Nanobody substitutions against Giardia ribosomal protein S12

The target, Giardia ribosomal protein S12: MADTTRENFLKETFKRIHNMDGLVTGHRQVFKYLERKRAKICFLASDCEEKQYADIVECLCKEYKVHLCKKFTRRTLGELTGQVRCLADSDKIIKVVPASACVIHNFVGMSSGDVDSFLTKLDEQ

The starting nanobody (VHH): EVQLVESGGGVVQPGRSLRLSCAASGFTFSEIVMHWVRQAPGKGLEWIGNIRPSGSARYNPSLKSLVTISRDDSTNTLYLQMNSLRAEDTAIYYCARLMYDPRTNDLFMYWGKGTLVTVSS

Modelled complex:
């Protein structure tokens, strides 16, 4: 699985989206963006322990035709969404706060080609 | 402009096989994950499977033994092989890709007009 190049590409792309305020995390925010039809992609952790929440998220994505990605664990989503603590002045991660779900609602500043590359990398594993 | 044109549909007898084609243009086909979906009369859309640039395919578990997806990047063509067709396989079959429009910030499934497969029994 993960080539460090692919992992770095995904992390950098999530960071880019987050910096442009295109990413929300947490149960309440994810539900809010899905319900209000603002979500473009929804990420639901493959190991989400909250079955009722996961079922609701899946139903909303299906109803509103939101692309749903379930390929990442809570730990990986935590890393991708920036829920990490690093050693001072270092890229070394010393703690990851797991994330059960997140939503990308805007790809500000990304061309169609940038998004195509991102979507393809998401599917590669 | 992006175009997806399905072909190869028609009337077939139960138990026979059929191969559908999807001609793609207006984008770099070899770099895009492609999908097949279908819609039976009076039913919702059913995802059949997808195929990655690597050529590795994934399938709806309920259809896995009945279908094979392949791609030919030299001709920008996507294929769906269907075997042991049954009356419930009667549907309009679409090839599709996920698209992003930066002008409108829309992310959506783009699909062709479809090709009708009728399995008569």
């Amino acid at each position: 699985m993960a080539d460090t190049t692919r992992e770095n590409f995904l992390k950098e792309t999530f960071k880019r989206i987050h910096n442009m305020d295109g990413l929300v995390t947490g149960h309440r925010q994810v539900f809010k963006y899905l319900e209000r039809k603002r979500a473009k992609i929804c990420f639901l952790a493959s190991d989400c322990e909250e079955k009722q929440y996961a079922d609701i998220v899946e139903c909303l994505c299906k109803e509103y035709k939101v692309h749903l990605c379930k390929k990442f664990t809570r730990r990986t989503l935590g890393e991708l969404t920036g829920q990490v603590r690093c050693l001072a002045d270092s890229d070394k991660i010393i703690k990851v706060v797991p994330a059960s779900a997140c939503v990308i609602h805007n790809f500000v500043g990304m061309s169609s080609g940038d998004v195509d590359s991102f979507l393809t990398k998401l599917d590669e594993q | 402009e992006v175009q997806l044109v399905e072909s190869g549909g028609g009337v077939v007898q139960p138990g026979r096989s059929l191969r559908l084609s999807c001609a793609a243009s207006g984008f770099t086909f070899s770099e895009i994950v492609m999908h097949w979906v279908r819609q039976a009369p009076g039913k919702g859309l059913e995802w059949i499977g997808n195929i990655r640039p690597s050529g590795s395919a994934r399938y709806n578990p309920s259809l896995k033994s009945l279908v094979t997806i392949s791609r030919d990047d030299s001709t920008n063509t996507l294929y769906l092989q269907m075997n042991s067709l049954r009356a419930e396989d009667t549907a309009i079959y679409y090839c599709a890709r996920l698209m992003y429009d930066p002008r409108t910030n829309d992310l959506f499934m783009y699909w062709g007009k479809g090709t009708l497969v009728t399995v008569s029994s």

All structures and outcomes here came from a computer model rather than from measurement, so real binding may differ. Numbering runs sequentially along each chain, without an antibody scheme.

In the starting model, the nanobody's CDR1 and CDR2 lay against a target helix carrying D116, L119, T120 and D123. CDR3 reached from that helix to the target's strand residues K40, I41 and H67 and its loop from H105 to F107. Each candidate was made from, and compared with, the best design so far, called the working design.

The first candidate was L98Y in CDR3, where the leucine rested against target H67 and L119. Predicted affinity rose, and this became the working design. The tyrosine kept both contacts and added a hydrogen bond to H67, so it probably helped by offering a polar tip without giving up hydrophobic packing.

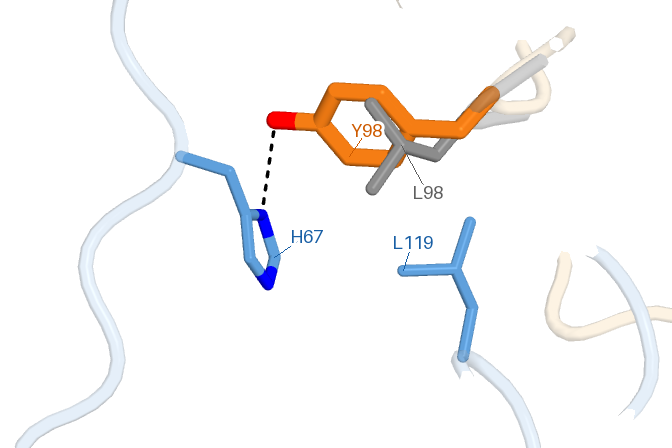
L98Y beside target H67 and L119, with the old side chain gray, the new one orange and target residues blue. Here and below, any dashes link polar atoms that lie close in one sampled model; a bond that most other predictions lack is treated as absent in the text.

L107D changed a CDR3 leucine that leaned on target I41. Predicted affinity fell sharply, and the model could not place the nanobody reliably. A plausible cause is the cost of stripping water from a charged carboxylate to set it against a hydrophobic side chain.

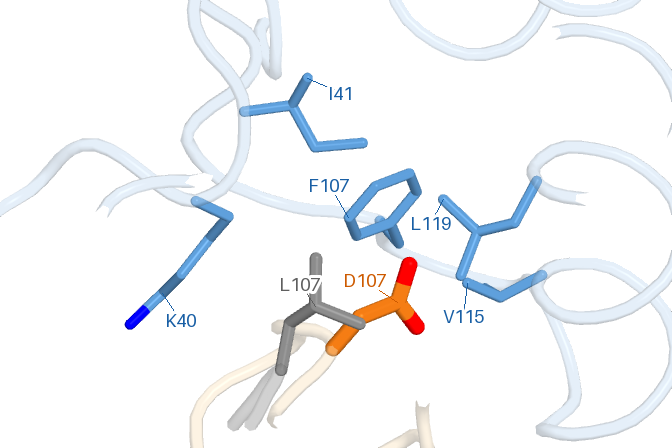
L107D overlaid on the earlier pose, with target K40, I41 and F107.

Next came N105Y in CDR3. The asparagine hydrogen-bonded to the target backbone at H105 and F107, touched target N106, and made a backbone hydrogen bond to target K40. There was a large fall in predicted affinity, with no dependable pose. A bulky tyrosine probably could not reproduce the short amide's bonds to the loop.

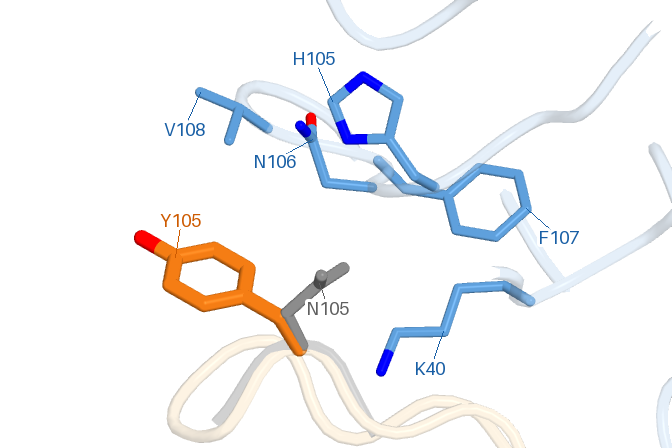
N105Y with target K40, H105, N106 and F107.

P102S replaced a CDR3 proline that only grazed target M110 and S112. Predicted affinity fell. Serine made equally little contact, while binder Y100 gained a backbone hydrogen bond to target S112 and binder Y98 came off target L119. The proline may have mattered mainly by restricting the loop's shape.

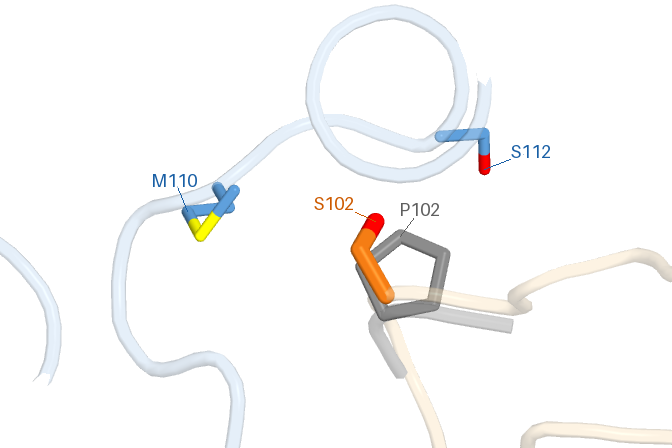
P102S near target M110 and S112.

Y100H altered the CDR3 tyrosine lying against target F107 and V115. Predicted affinity fell steeply, and the binding geometry became uncertain. Histidine is smaller and more polar, which likely suited these hydrophobic neighbours poorly.

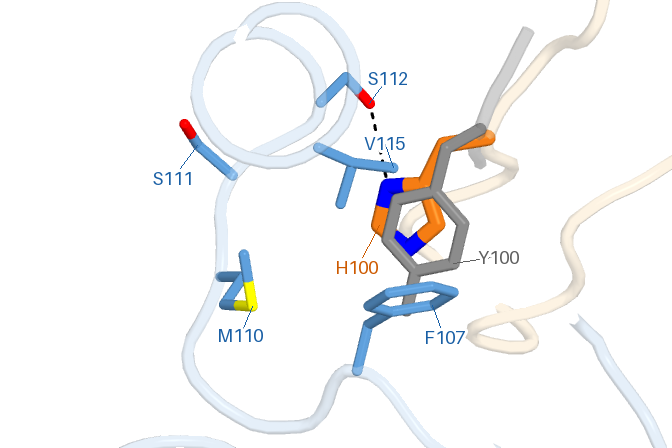
Y100H with target F107, S112 and V115.

Y100V exchanged the same tyrosine, on target F107 and V115, for a short branched side chain. Again predicted affinity fell a long way, leaving no trustworthy pose. Hydrophobicity alone was apparently insufficient, perhaps because valine lacks the ring's reach and flat face.

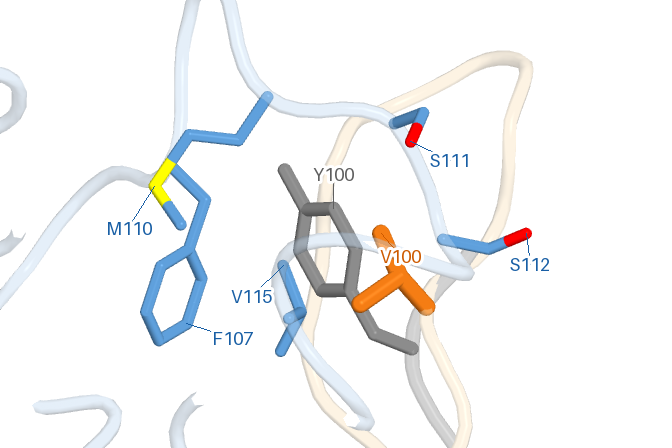
Y100V with target F107, S112 and V115.

In CDR2, R52L replaced an arginine that lay against target D123, forming a salt bridge with it and a hydrogen bond to its backbone, close to the positive target K71. Predicted affinity rose, and the substitution was carried forward. Leucine rested on target D123 and E124. Elsewhere, binder E31 lost its backbone hydrogen bond to target T120, and target D123 lost its contact with binder V33 and its salt bridge with binder R58. Relief of repulsion near K71 may have outweighed all these losses, since exposed salt bridges often contribute little.

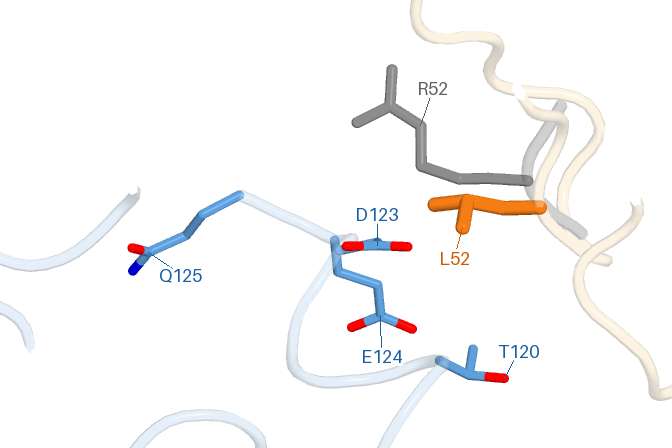
R52L beside target T120, D123 and E124.

Y100W/N105S changed both the tyrosine on target F107 and V115 and the asparagine bonded to target K40, H105 and F107. Predicted affinity fell heavily, and no pose was convincing. Tryptophan may have been too large, or serine too short, but their effects could not be separated.

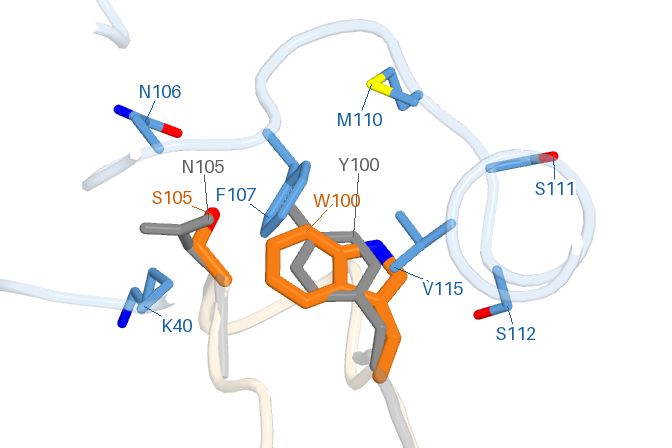
Y100W/N105S with target K40, N106, F107 and V115.

V33T modified a CDR1 valine that now touched target T120. Predicted affinity held about level, so valine stayed. The similarly sized threonine hydrogen-bonded to T120, possibly just trading a bond to water for one to the target.

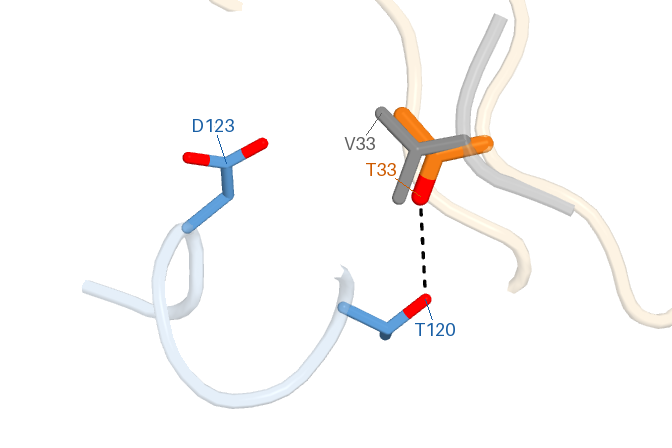
V33T beside target T120 and D123.

L107Y put an aromatic ring in place of the leucine on target I41. The result was a steep fall in predicted affinity, without a reliable model of the complex. Together with the aspartate candidate, this suggested a position suited to a nonpolar side chain of moderate size.

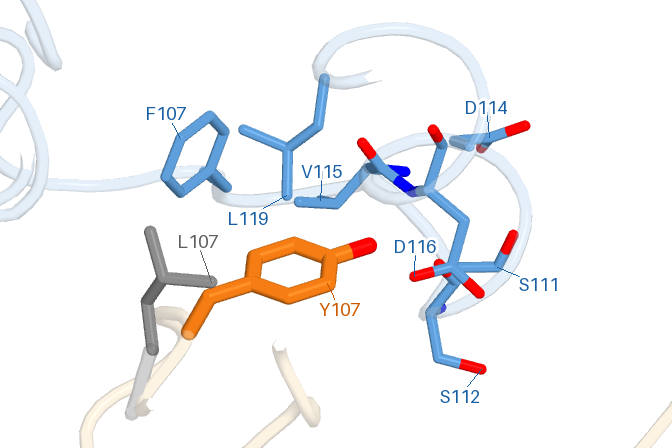
L107Y overlaid on the earlier pose, with target F107, V115 and L119.

L52T/R58N changed two CDR2 residues. The leucine touched target D123 and E124, while the arginine hydrogen-bonded to the D123 backbone and sat near target K71. Predicted affinity rose, and both entered the working design. Threonine kept the leucine's contacts. Asparagine kept the backbone bond and added hydrogen bonds to target K71 and Q125. Turning a like-charge neighbour into a bonding partner is a plausible explanation, although neither substitution was tested alone.

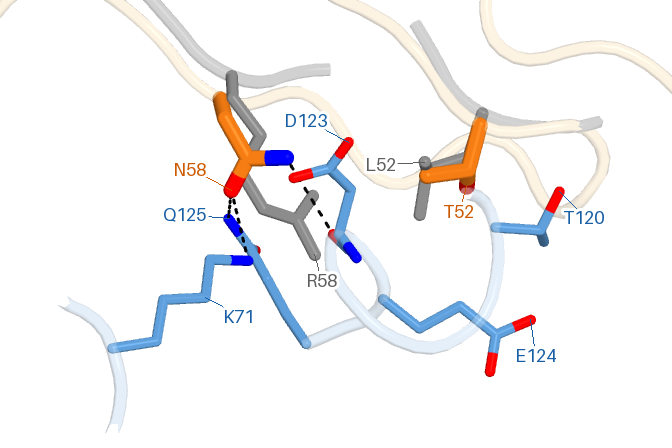
L52T/R58N with target K71, D123, E124 and Q125.

Y100M swapped the tyrosine on target F107 and V115 for a flexible hydrophobic chain. Predicted affinity fell sharply. Methionine touched target S111 and V115 but left F107, and binder N105 lost its bonds to target K40 and H105 and its contact with N106. Binder D106 gained a salt bridge to target K40, and binder L107 reached target F107, without making up the difference. The tyrosine may therefore also have held the neighbouring part of CDR3 in position.

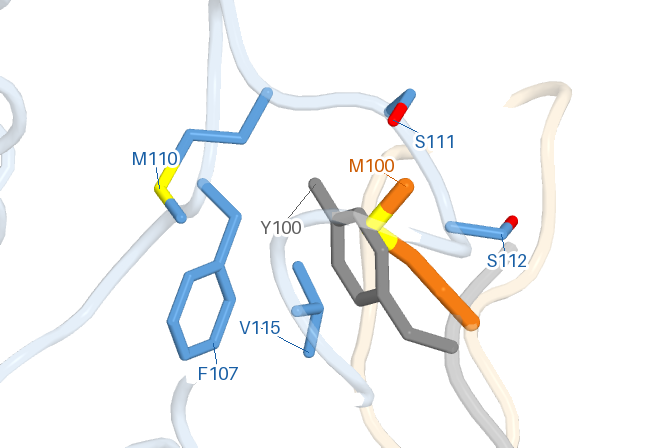
Y100M with target F107, S111 and V115.

P53D/Y100M combined that replacement of the tyrosine on target F107 and V115 with a change to the CDR2 proline on target T120. Predicted affinity fell far below that of the working design, and the pose was unresolved. Y100M had already been costly alone, so this said little about the aspartate.

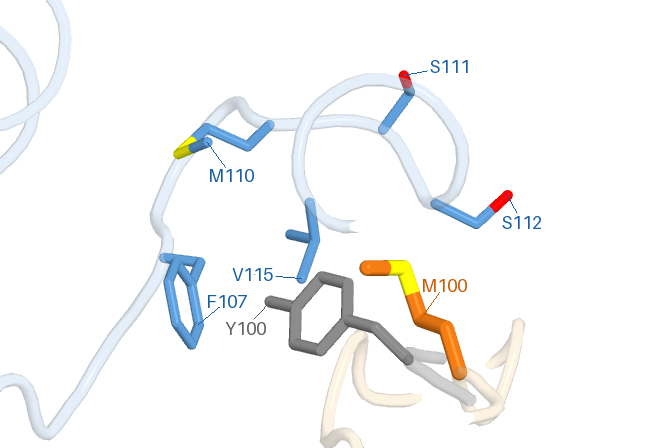
Y100M from P53D/Y100M, overlaid on the earlier pose, with target F107 and V115.

P102F placed a large ring where proline skimmed target M110 and S112. Predicted affinity fell. Phenylalanine still made only glancing contact, and binder Y100 again gained a backbone hydrogen bond to target S112. With both a small and a large replacement faring worse, proline's backbone constraint seemed the likelier asset.

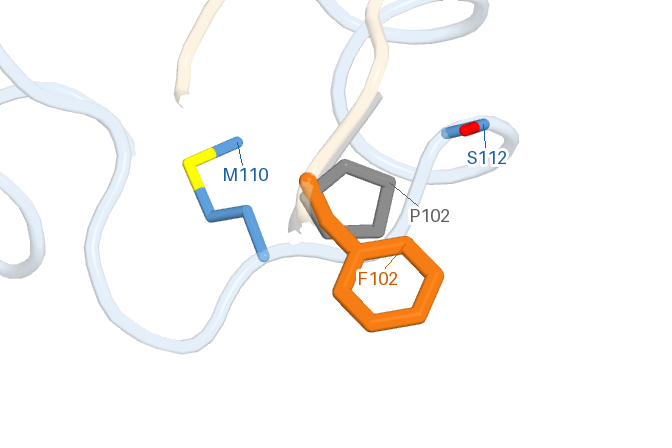
P102F near target M110 and S112.

P53L changed only the proline resting on target T120. A large fall in predicted affinity followed. Leucine still touched T120, but binder T52 came away from target E124, and binder N58 lost its hydrogen bonds to target K71 and the D123 backbone. The compact, rigid proline probably kept CDR2 aligned for those contacts.

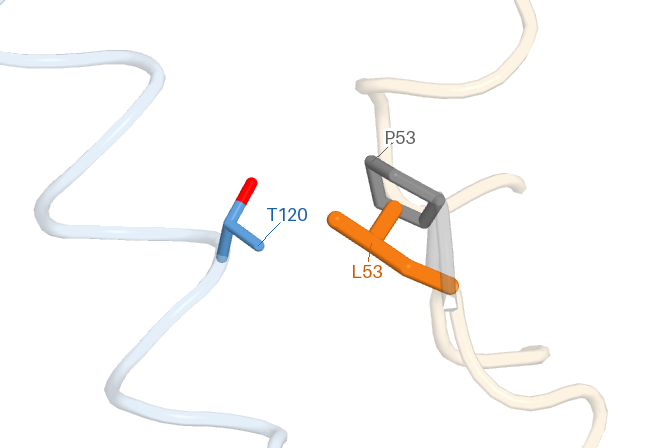
P53L beside target T120.

D106A trimmed a CDR3 aspartate that just brushed target K40. Predicted affinity fell. Alanine had no lasting contact with the target, although binder T52 and S54 gained hydrogen bonds to target E124. These contacts did not explain the fall; a lost longer-range attraction to K40 is one possibility.

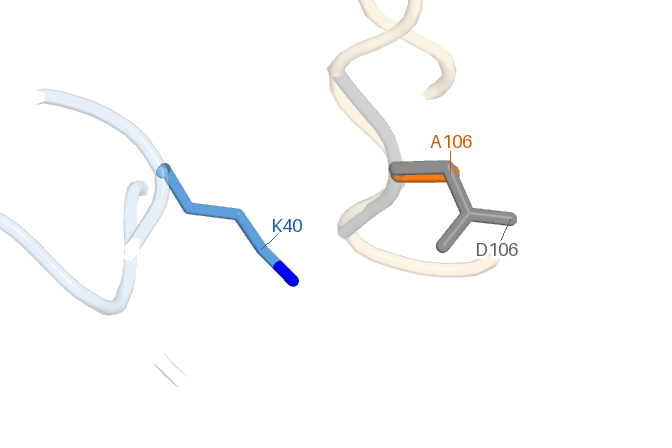
D106A near target K40.

V33I/A57T altered the valine on target T120 and a CDR2 alanine that made a backbone hydrogen bond to target Q125. Predicted affinity was essentially unchanged, and the pair was not kept. Isoleucine touched target D123 instead, while threonine found no consistent partner. Both may have been neutral, or their effects may have cancelled.

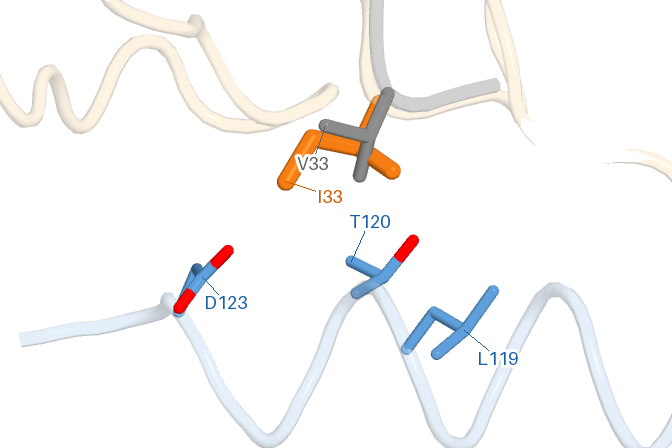
V33I from V33I/A57T, with target L119, T120 and D123.

T52N replaced the threonine lying against target D123 and E124. Predicted affinity fell. Asparagine hardly reached either residue, and binder N58 lost its bonds to target K71 and the D123 backbone. Binder E31 regained its backbone bond to target T120, and binder V33 its contact with D123. The loops may have shifted toward CDR1 contacts at the expense of CDR2.

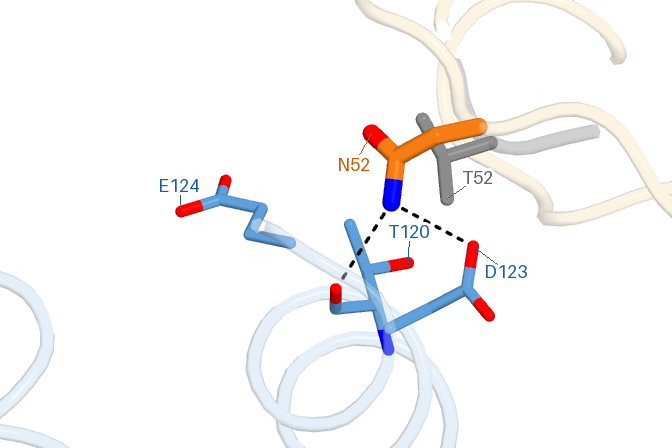
T52N beside target T120, D123 and E124.

The best design overall carried R52T/R58N/L98Y. Its predicted affinity was far above that of the start, and its interface was modelled with confidence.

Its sequence: EVQLVESGGGVVQPGRSLRLSCAASGFTFSEIVMHWVRQAPGKGLEWIGNITPSGSANYNPSLKSLVTISRDDSTNTLYLQMNSLRAEDTAIYYCARYMYDPRTNDLFMYWGKGTLVTVSS

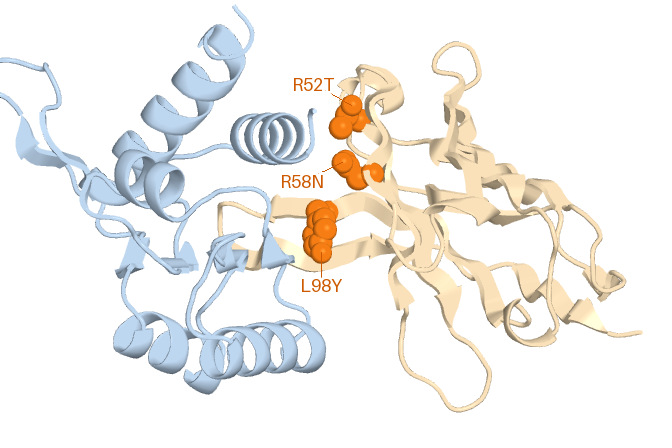
The whole final complex, with the target pale blue, the nanobody pale orange and the side chains that differ from the start as orange spheres.

For this target, the predictions favored a CDR3 with tyrosine at 98 to pack on target H67 and L119 and hydrogen-bond to H67, tyrosine at 100 over target F107 and V115, asparagine at 105 to pair with the target's loop backbone, and leucine at 107 against target K40 and I41. Every candidate that changed binder position 100, 105 or 107 lost much predicted affinity. Binder I32 touched target D116 and binder R97 formed a salt bridge with it, but neither was varied.

In CDR2, the predictions favored neutral side chains over arginines near target K71: one that packs at 52, such as threonine or leucine, and a hydrogen-bonding asparagine at 58, seen only together with T52. Binder position 33 appeared to tolerate conservative changes. The predictions argued against replacing binder P53, P102 or D106, even though their direct contacts looked modest.